Side-chain changes in a nanobody against an HNH endonuclease

How does a binder cover aromatic rings while satisfying the charges and backbone groups around them? That was the problem at this site on an HNH endonuclease, where tryptophans and leucines shared a surface with arginines, a glutamate and stretches of loop. Nonpolar groups generally benefit from burial, whereas polar groups need new partners when they lose their water.

The target sequence was: MPIDLKLYHPKWSLISRLVRYRRAGNKCEWCGAPNGQVVARGTGRDAGTYMLSGGQVFDATNGKALGRRDNYVARAHVKIILTVAHLDQDPGHNRFHNLAALCQRCHLNYDRWDNYRRRFHKGQFSLAL

The starting binder, a nanobody (VHH), was: QVQLVESGGGLVRPGGSLRLSCAASGSTSGINVMGWYRQAPGKQRELVARISGVGSIVYADSVKGRFTISRDNAKNAVYLQMNSLKPEDTAVYYCNALDLGPGFSPYWGQGTQVTVSS

Modelled complex:
């Protein structure tokens, strides 16, 4: 979906950079995946994990460090790109507590939940995200 | 299936302190973001604080500097230390957990009352 810049704060690029670099420390705020680095996404016995180039493995759901794994089974190597989600899906609501810097996987999972919520729980927006 | 149980609410005088606790039980392996929301009578539920599985913390402006959120990942528990309490902090406080596993589900506790009054 193309972004409609008229719906965003005039300084959105600055707000986005502050959230990604300053608050998030250049890592996904939910799973820890490091922005700008290529990581392996696991499959098979390594499904649900990601591995950094140095060999350290993390749980892709909760960010827990899992140590090193021999012969990691990679589905793909992907470059982590953080984007900033509005947790209430209102691009005009730019207080920092409504924003999260997320990797592609976490952002996609959040978007899937938000679509489900809109269909089945109208009027009840959860800020727990 | 995840159940959240809050505890630690109560009546306290202005300037006092309370510590809220929330424990998650059940199928907790996908739990990532945990936090606290509050709802005062006649008001919308609002974020108080949240903490991700990797320790990223966010506070509402109204509680910054007075409240501290913390987390015990081994116990799947989240805590809210509330210091310098004010009458406007009076609300029902809800624990929240976001499961980022298959199904991607938010869970809510039943709430615990915090009352700050003379």
């Amino acid at each position: 979906m193309p972004i409609d810049l008229k719906l965003y704060h005039p300084k959105w690029s600055l707000i986005s950079r502050l959230v990604r670099y300053r608050r998030a420390g250049n890592k996904c705020e939910w799973c820890g995946a490091p922005n700008g680095q290529v990581v392996a996404r696991g499959t098979g016995r390594d499904a649900g994990t990601y591995m950094l180039s140095g060999g350290q493995v993390f749980d892709a759901t909760n960010g827990k460090a899992l140590g090193r794994r021999d012969n990691y089974v990679a589905r793909a190597h992907v470059k982590i790109i953080l984007t900033v989600a509005h947790l209430d899906q209102d691009p005009g609501h730019n207080r920092f507590h409504n924003l999260a810097a997320l990797c592609q996987r976490c952002h996609l999972n959040y978007d899937r939940w938000d679509n489900y919520r809109r269909r089945f729980h109208k009027g009840q927006f959860s800020l727990a995200l | 299936q995840v159940q959240l149980v809050e505890s630690g609410g109560g009546l306290v005088r202005p300037g006092g302190s309370l510590r809220l606790s929330c424990a998650a039980s059940g199928s907790t392996s996908g739990i990532n973001v945990m936090g606290w929301y509050r709802q005062a009578p006649g008001k919308q539920r609002e974020l108080v604080a949240r903490i991700s599985g990797v320790g990223s913390i966010v506070y509402a402006d109204s509680v910054k500097g007075r409240f501290t959120i913390s987390r015990d990942n081994a116990k799947n528990a989240v805590y809210l230390q509330m210091n310098s309490l004010k009458p406007e902090d009076t609300a029902v406080y809800y624990c929240n957990a976001l499961d980022l596993g298959p199904g991607f589900s938010p869970y809510w506790g039943q709430g615990t009352q915090v009352t700050v009054s003379s």

All structures and shifts in binding came from a computational model, and none was measured. Numbering runs sequentially along each chain and follows no antibody scheme. Each mutant was made from the best binder so far, called the parent, and compared with it.

1. The first mutant had threonine in place of Arg50 and phenylalanine in place of Gly53, both in the binder's CDR2, and lysine in place of Leu100 in CDR3. Arg50, though near the like charge of target Arg23, had hydrogen-bonded to the target backbone at His97, Leu99 and Leu129. Gly53 had grazed target Asn62, and Leu100 had rested against target Trp30. Once these changes were in the sequence, predicted affinity was lower, and the parent was kept. The mutant could not be placed reliably, but threonine was probably too short to make arginine's bonds.

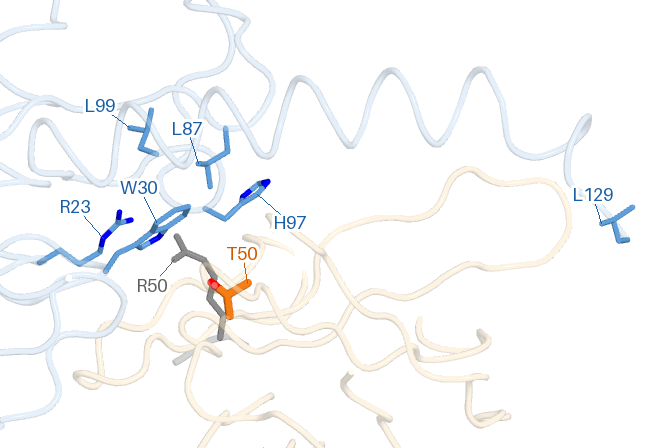
Threonine in place of binder Arg50 is shown with target Arg23, His97, Leu99 and Leu129, the old side chain in gray, the new one in orange and the target residues in blue. Only one of the repeated predictions is pictured each time, with dashes for its possible hydrogen bonds; the discussion ignores those that don't recur across predictions.

2. Next came isoleucine in place of Gly30 in CDR1, with methionine in place of Leu98 and phenylalanine in place of Gly101 in CDR3. Both glycines had brushed target Thr61, and Leu98 had met target Leu129. Predicted binding, given these changes, dropped sharply, so the parent stayed. No dependable structure emerged, though large side chains where there had been none may have crowded the interface.

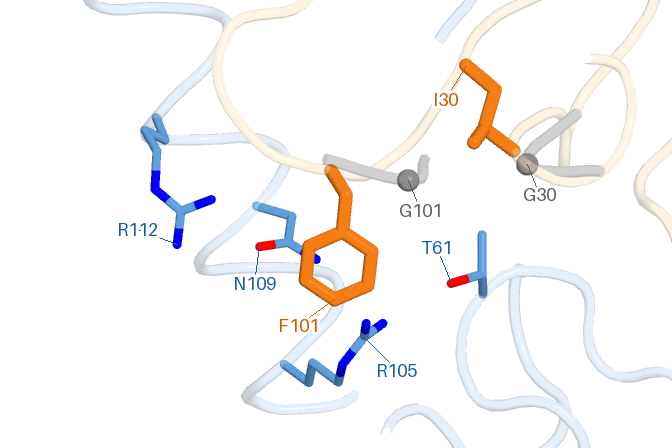
Phenylalanine in place of binder Gly101 and isoleucine in place of Gly30 are laid onto the parent's pose, with target Thr61, Arg105, Asn109 and Arg112.

3. This mutant carried threonine in place of Ser56 in CDR2 and phenylalanine in place of Pro106 in CDR3. The serine had hydrogen-bonded to target Glu29, and the proline had leaned on target Trp113. What happened to computed binding was that it roughly stayed put, and neither change was kept. Thr56 touched target Glu29 without the hydrogen bond, while Phe106 still met target Trp113. That bond may have been worth little, as is common where water competes.

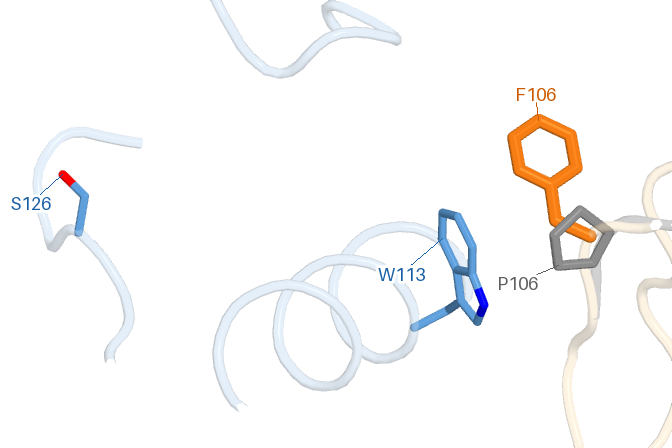
Phenylalanine in place of binder Pro106 is shown with target Trp113 and Ser126.

4. Here the binder took arginine in place of Asn32 in CDR1, phenylalanine in place of Ser52 in CDR2 and tyrosine in place of Pro106. Asn32 had hydrogen-bonded to the target backbone at Trp30 and Thr61, Ser52 had done so at Glu29, and Pro106 had touched target Trp113. The substitutions greatly reduced predicted affinity and were discarded. The binding geometry was uncertain, but bulky replacements plausibly could not fit where small polar groups had approached the backbone.

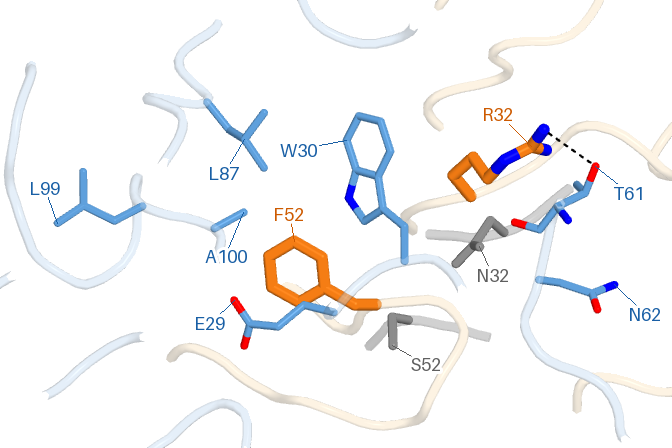
Arginine in place of binder Asn32 and phenylalanine in place of Ser52 appear with target Glu29, Trp30, Thr61 and Asn62.

5. Aspartate in place of Ser29 in CDR1 was paired with aspartate in place of Tyr59 in CDR2. Ser29 had made a backbone hydrogen bond to target Asn62, and Tyr59 had only skimmed target His97. Against the parent, this mutant about tied on predicted affinity and was not adopted. Asp29 kept the bond, and Asp59 had no consistent partner, suggesting that neither original side chain contributed much.

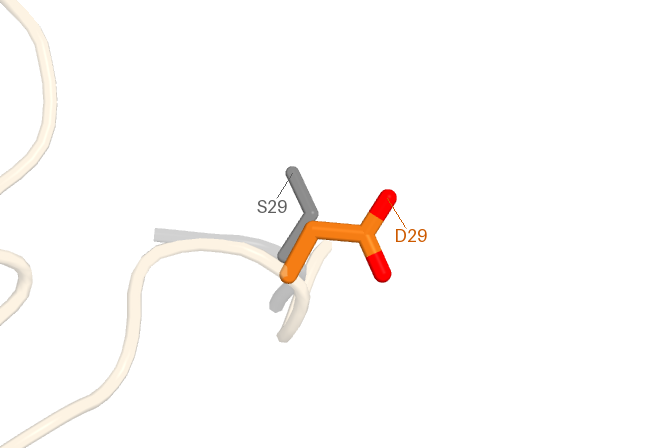
Aspartate in place of binder Ser29 is shown with no target residue near enough to draw.

6. The next changes were tyrosine in place of Ser29, leucine in place of Gly53 and alanine in place of Gly101. The serine's backbone had bonded to target Asn62, and the glycines had lightly touched target Asn62 and Thr61, respectively. With these changes, the modelled complex seemed more loosely bound, and the parent remained. There was no trustworthy pose to inspect, but one or both glycines may have provided needed room or flexibility.

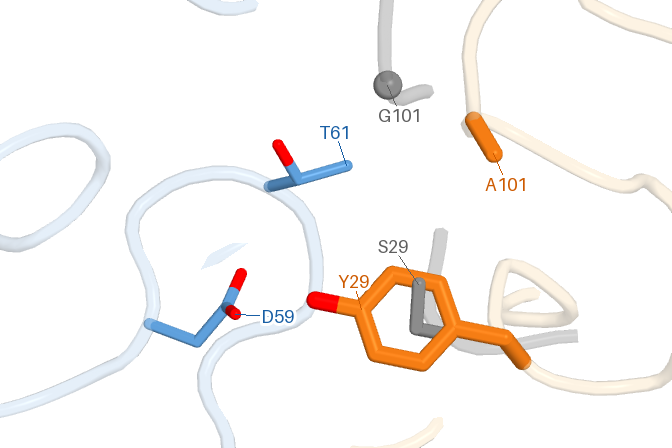
Tyrosine in place of binder Ser29 and alanine in place of Gly101 appear with target Asp59 and Thr61.

7. Serine in place of Arg50 and tryptophan in place of Val54, both in CDR2, came with isoleucine in place of Leu98. Arg50 and Leu98 had both contacted target Leu129, while Val54 had nestled against target Trp30, Cys31 and Gly63. Once these were in the sequence, expected affinity was lower, and the mutant was set aside. Its placement was unresolved; possibly the indole overfilled valine's space, or arginine's backbone bonds were missed.

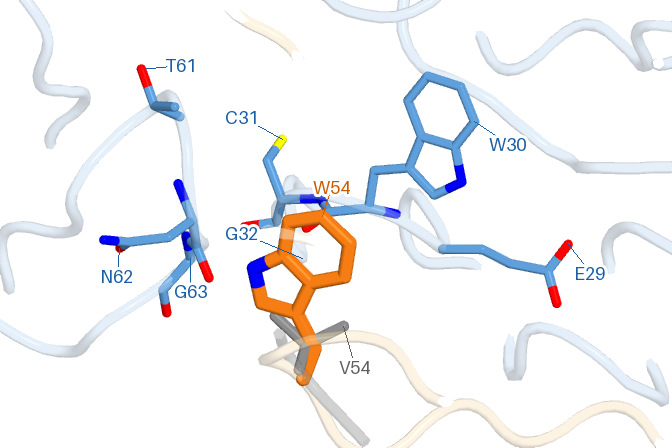
Tryptophan in place of binder Val54 is laid onto the parent's pose, with target Trp30, Cys31, Asn62 and Gly63.

8. Another mutant had tyrosine in place of Arg50 and, in CDR3, glutamine in place of Phe104 and valine in place of Pro106. Arg50 had bonded to the target backbone, Phe104 had lain against target Asn109 and Trp113, and Pro106 had shared that tryptophan. Given these changes, predicted binding dropped steeply, and the parent stood. No clear pose was found, but losing an aromatic ring against the target helix could have compounded the loss of arginine.

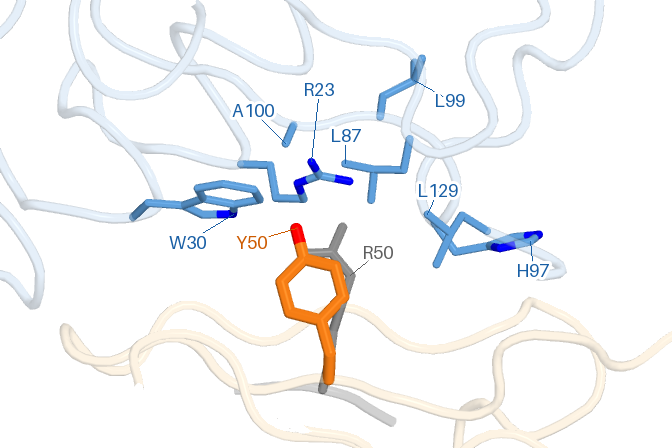
Tyrosine in place of binder Arg50 is shown with target Arg23, His97, Leu99 and Leu129.

9. The binder then received arginine in place of Ser52, lysine in place of Ser56 and glycine in place of Leu98. Both serines had hydrogen-bonded to target Glu29, and the leucine had touched target Leu129. What happened to modelled binding was that it went far down, so nothing was kept. The new contacts could not be established. Any attraction to the glutamate was perhaps outweighed by crowding, repulsion from target Arg23 or lost leucine packing.

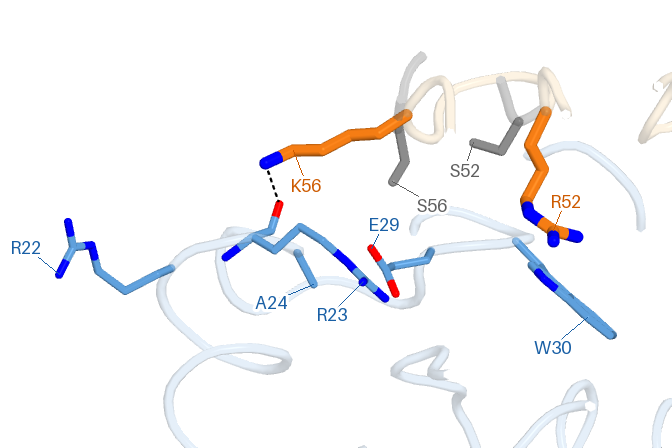
Arginine in place of binder Ser52 and lysine in place of Ser56 appear with target Arg22, Arg23, Glu29 and Trp30.

10. Lysine in place of Asn32 was combined with histidine in place of Arg50 and isoleucine in place of Val54. Asn32 and Val54 had both contacted target Trp30, and Arg50 had reached the backbone around target His97. The substitutions strongly reduced predicted affinity and were dropped. The model settled on no arrangement, conceivably because separate sets of bonds to the target backbone were disturbed together.

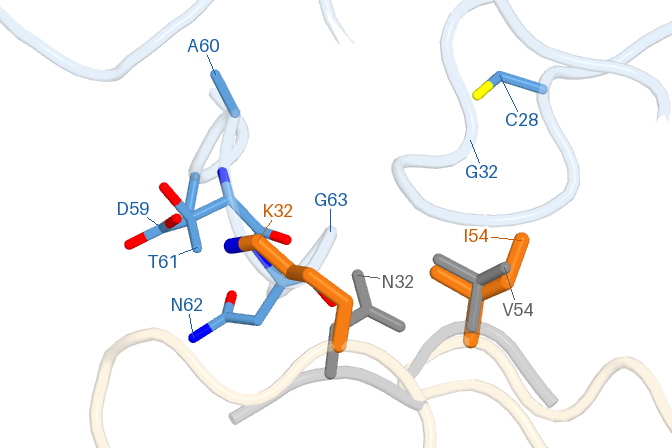
Isoleucine in place of binder Val54 and lysine in place of Asn32 are laid onto the parent's pose, with target Thr61, Asn62 and Gly63.

11. This mutant had methionine in place of Arg50, glutamate in place of Val58 in CDR2 and glutamine in place of Leu100. Alongside arginine's backbone bonds, Val58 had pressed against target Arg23 and His97, and Leu100 against target Trp30. Against the parent, it lost heavily on predicted affinity and went no further. Its pose was unreliable, but methionine cannot donate arginine's hydrogen bonds, and the polar replacements may have been costly to bury.

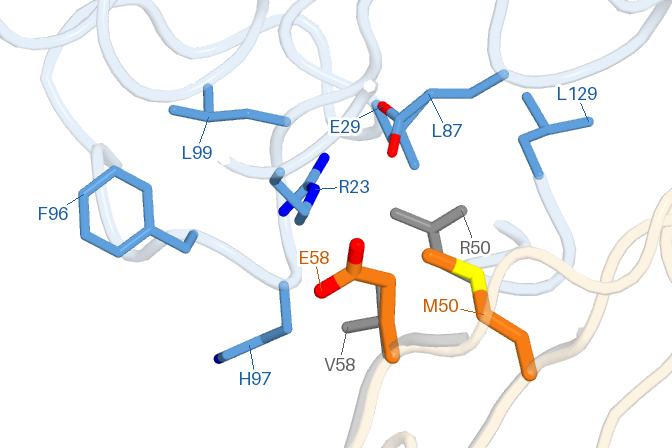
Methionine in place of binder Arg50 and glutamate in place of Val58 are laid onto the parent's pose, with target Arg23, His97 and Leu129.

12. Isoleucine in place of Val33 in CDR1 came with isoleucine in place of Ser56 and methionine in place of Leu100. Val33 and Leu100 had touched target Trp30, and Ser56 had bonded to target Glu29. With these changes, the modelled complex seemed much more tightly bound, and this mutant became the parent. Ile33 and Met100 stayed on the tryptophan, Ile56 lay against target Ala24 and Glu29, and the binder's framework Tyr37 gained contact with target Phe125. Fuller nonpolar packing was the likely reason, though no single change could be credited.

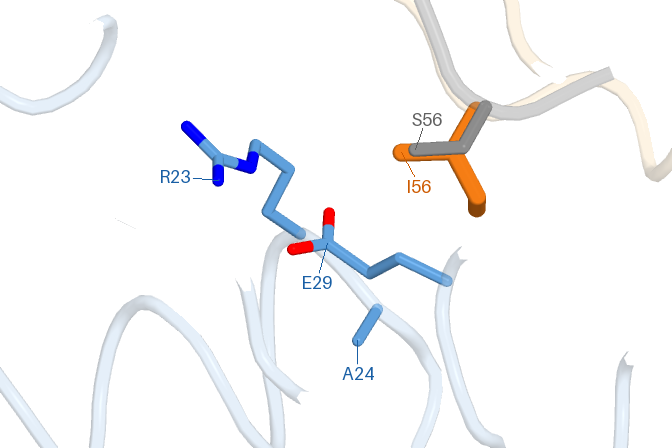
Isoleucine in place of binder Ser56 is shown with target Arg23, Ala24 and Glu29.

13. The new parent received asparagine in place of Val58, phenylalanine in place of Met100 and tyrosine in place of Phe104. Val58 had met target Arg23 and His97, and Met100 target Trp30. Phe104 had touched target Trp30, Tyr110 and Trp113, with a backbone hydrogen bond to the last. Once these changes were in, predicted affinity was far lower, and the parent was retained. Without a credible structure the cause stayed open, although a rigid ring at 100 or a polar group at 58 might have spoiled the packing.

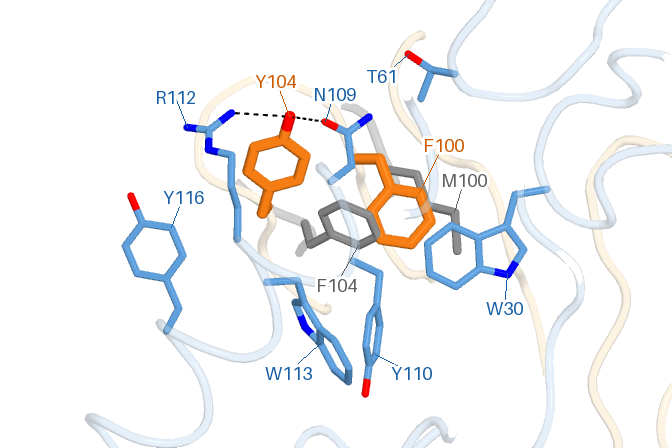
Tyrosine in place of binder Phe104 and phenylalanine in place of Met100 appear with target Trp30, Tyr110 and Trp113.

14. Serine in place of Asn32 was paired with aspartate in place of Asn96 in CDR3. Asn32 had bridged the backbones of target Trp30 and Thr61, and Asn96 had touched target Phe125. Computed binding, given this pair, dropped sharply, and both were discarded. The geometry was uncertain, but serine may have fallen short of the bridge, or aspartate may have buried an unpaired charge.

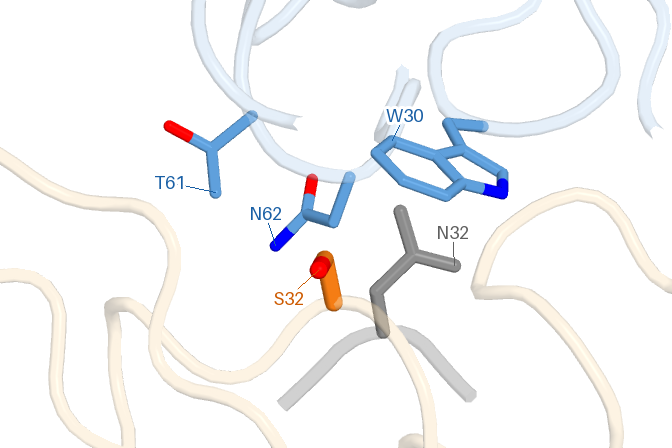
Serine in place of binder Asn32 is shown with target Trp30, Thr61 and Asn62.

15. Next were leucine in place of Ile33, isoleucine in place of Gly53 and tyrosine in place of Phe104. Ile33 had rested on target Trp30, Gly53 had grazed target Asn62, and Phe104 had sat among target Trp30, Tyr110 and Trp113. What happened to predicted binding was that it went down a long way, leaving the parent as it was. No firm pose explained this, but every mutant replacing Gly53 had fared worse, hinting at little room there.

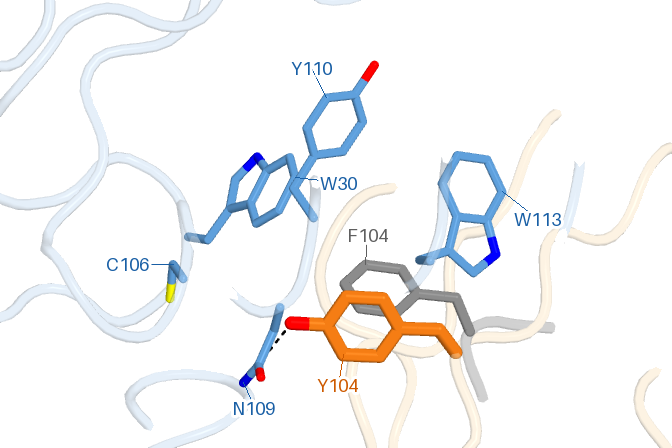
Tyrosine in place of binder Phe104 is shown with target Trp30, Asn109, Tyr110 and Trp113.

16. Within CDR3, arginine in place of Pro102 accompanied glutamate in place of Pro106. Pro102 had lacked a steady partner, and in this parent Pro106 had rested on target Phe125. The substitutions enhanced predicted affinity, and both were carried forward. Glu106 formed a salt bridge with target Arg117 and hydrogen bonds to the side chain and backbone of target Ser126. Binder Tyr37 also bonded to that serine, while it and binder Trp108 lost contact with target Phe125. The polar network probably explained the gain, although Arg102, which found no lasting contact, was not tested separately.

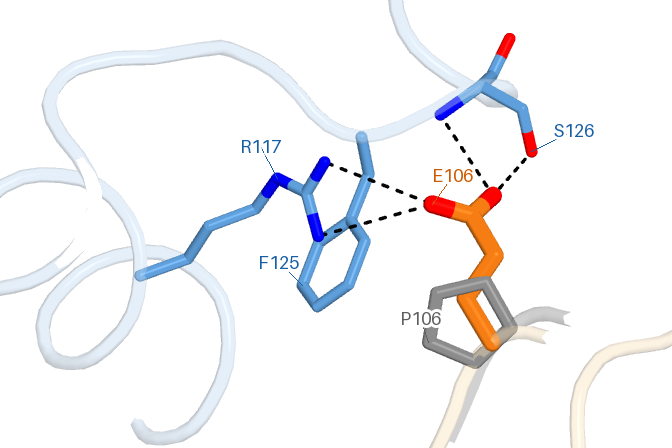
Glutamate in place of binder Pro106 is shown with target Arg117, Phe125 and Ser126.

17. This mutant carried alanine in place of Ser29, serine in place of Gly30 and tyrosine in place of Phe104. Ser29 had made its backbone bond to target Asn62, Gly30 had brushed target Thr61, and Phe104 had contacted target Asn109, Tyr110, Trp113 and Phe125. Against the parent, it won on predicted affinity and was kept. The new residues had the same partners as the old, so contacts did not explain the gain. Tyr104 was evidently tolerated here, suggesting that the losses in mutants 13 and 15 arose from its companion changes or the earlier parent.

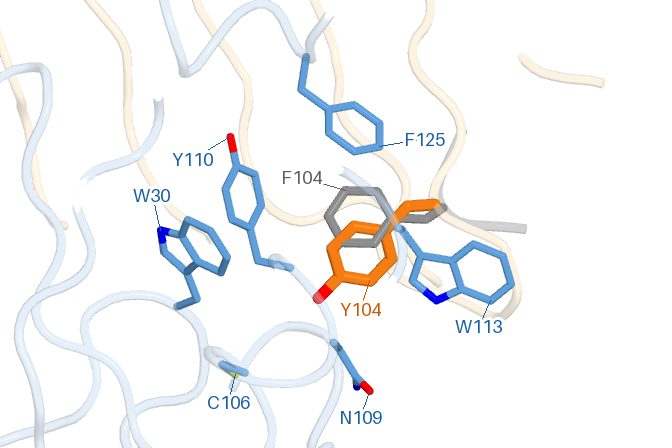
Tyrosine in place of binder Phe104 is shown with target Asn109, Tyr110, Trp113 and Phe125.

Mutant 17, which also inherited the changes of mutants 12 and 16, was the best overall. It had a confidently modelled interface and was predicted to bind far better than the starting nanobody.

Its sequence was: QVQLVESGGGLVRPGGSLRLSCAASGSTASINIMGWYRQAPGKQRELVARISGVGIIVYADSVKGRFTISRDNAKNAVYLQMNSLKPEDTAVYYCNALDMGRGYSEYWGQGTQVTVSS

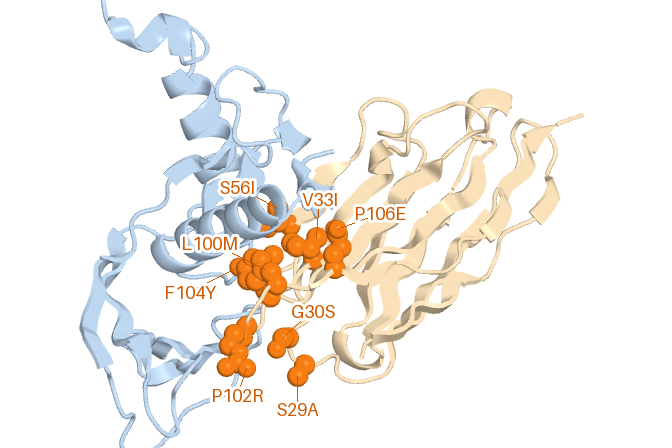
The whole final complex is shown with the target in pale blue, the binder in pale orange and the side chains that differ from the start as orange spheres.

What, then, did this target want? The predictions favored aliphatic side chains around target Trp30, supplied by binder Ile33, Val54 and Met100. Binder Ile56 and Val58 extended that packing to target Arg23, Ala24 and His97, and binder Leu98 covered target Phe125 and Leu127. An aromatic ring at binder position 104 suited the target helix bearing Tyr110 and Trp113.

They also favored polar groups with specific partners: binder Asn32, Arg50 and Ser52 bonding to the target backbone, framework Asp61 pairing with target Arg95, and binder Glu106 pairing with target Arg117 while joining binder Tyr37 and Asn96 around target Ser126.

The predictions went against mutants that replaced binder Asn32, Arg50 or Leu98, enlarged positions 52, 53, 54 or 101, or put polar side chains at 58 or 100. Because every mutant combined changes, these cautions remained inferences. Overall, the model favored keeping the bonds to the target backbone and refining the packing and charge pairing around them.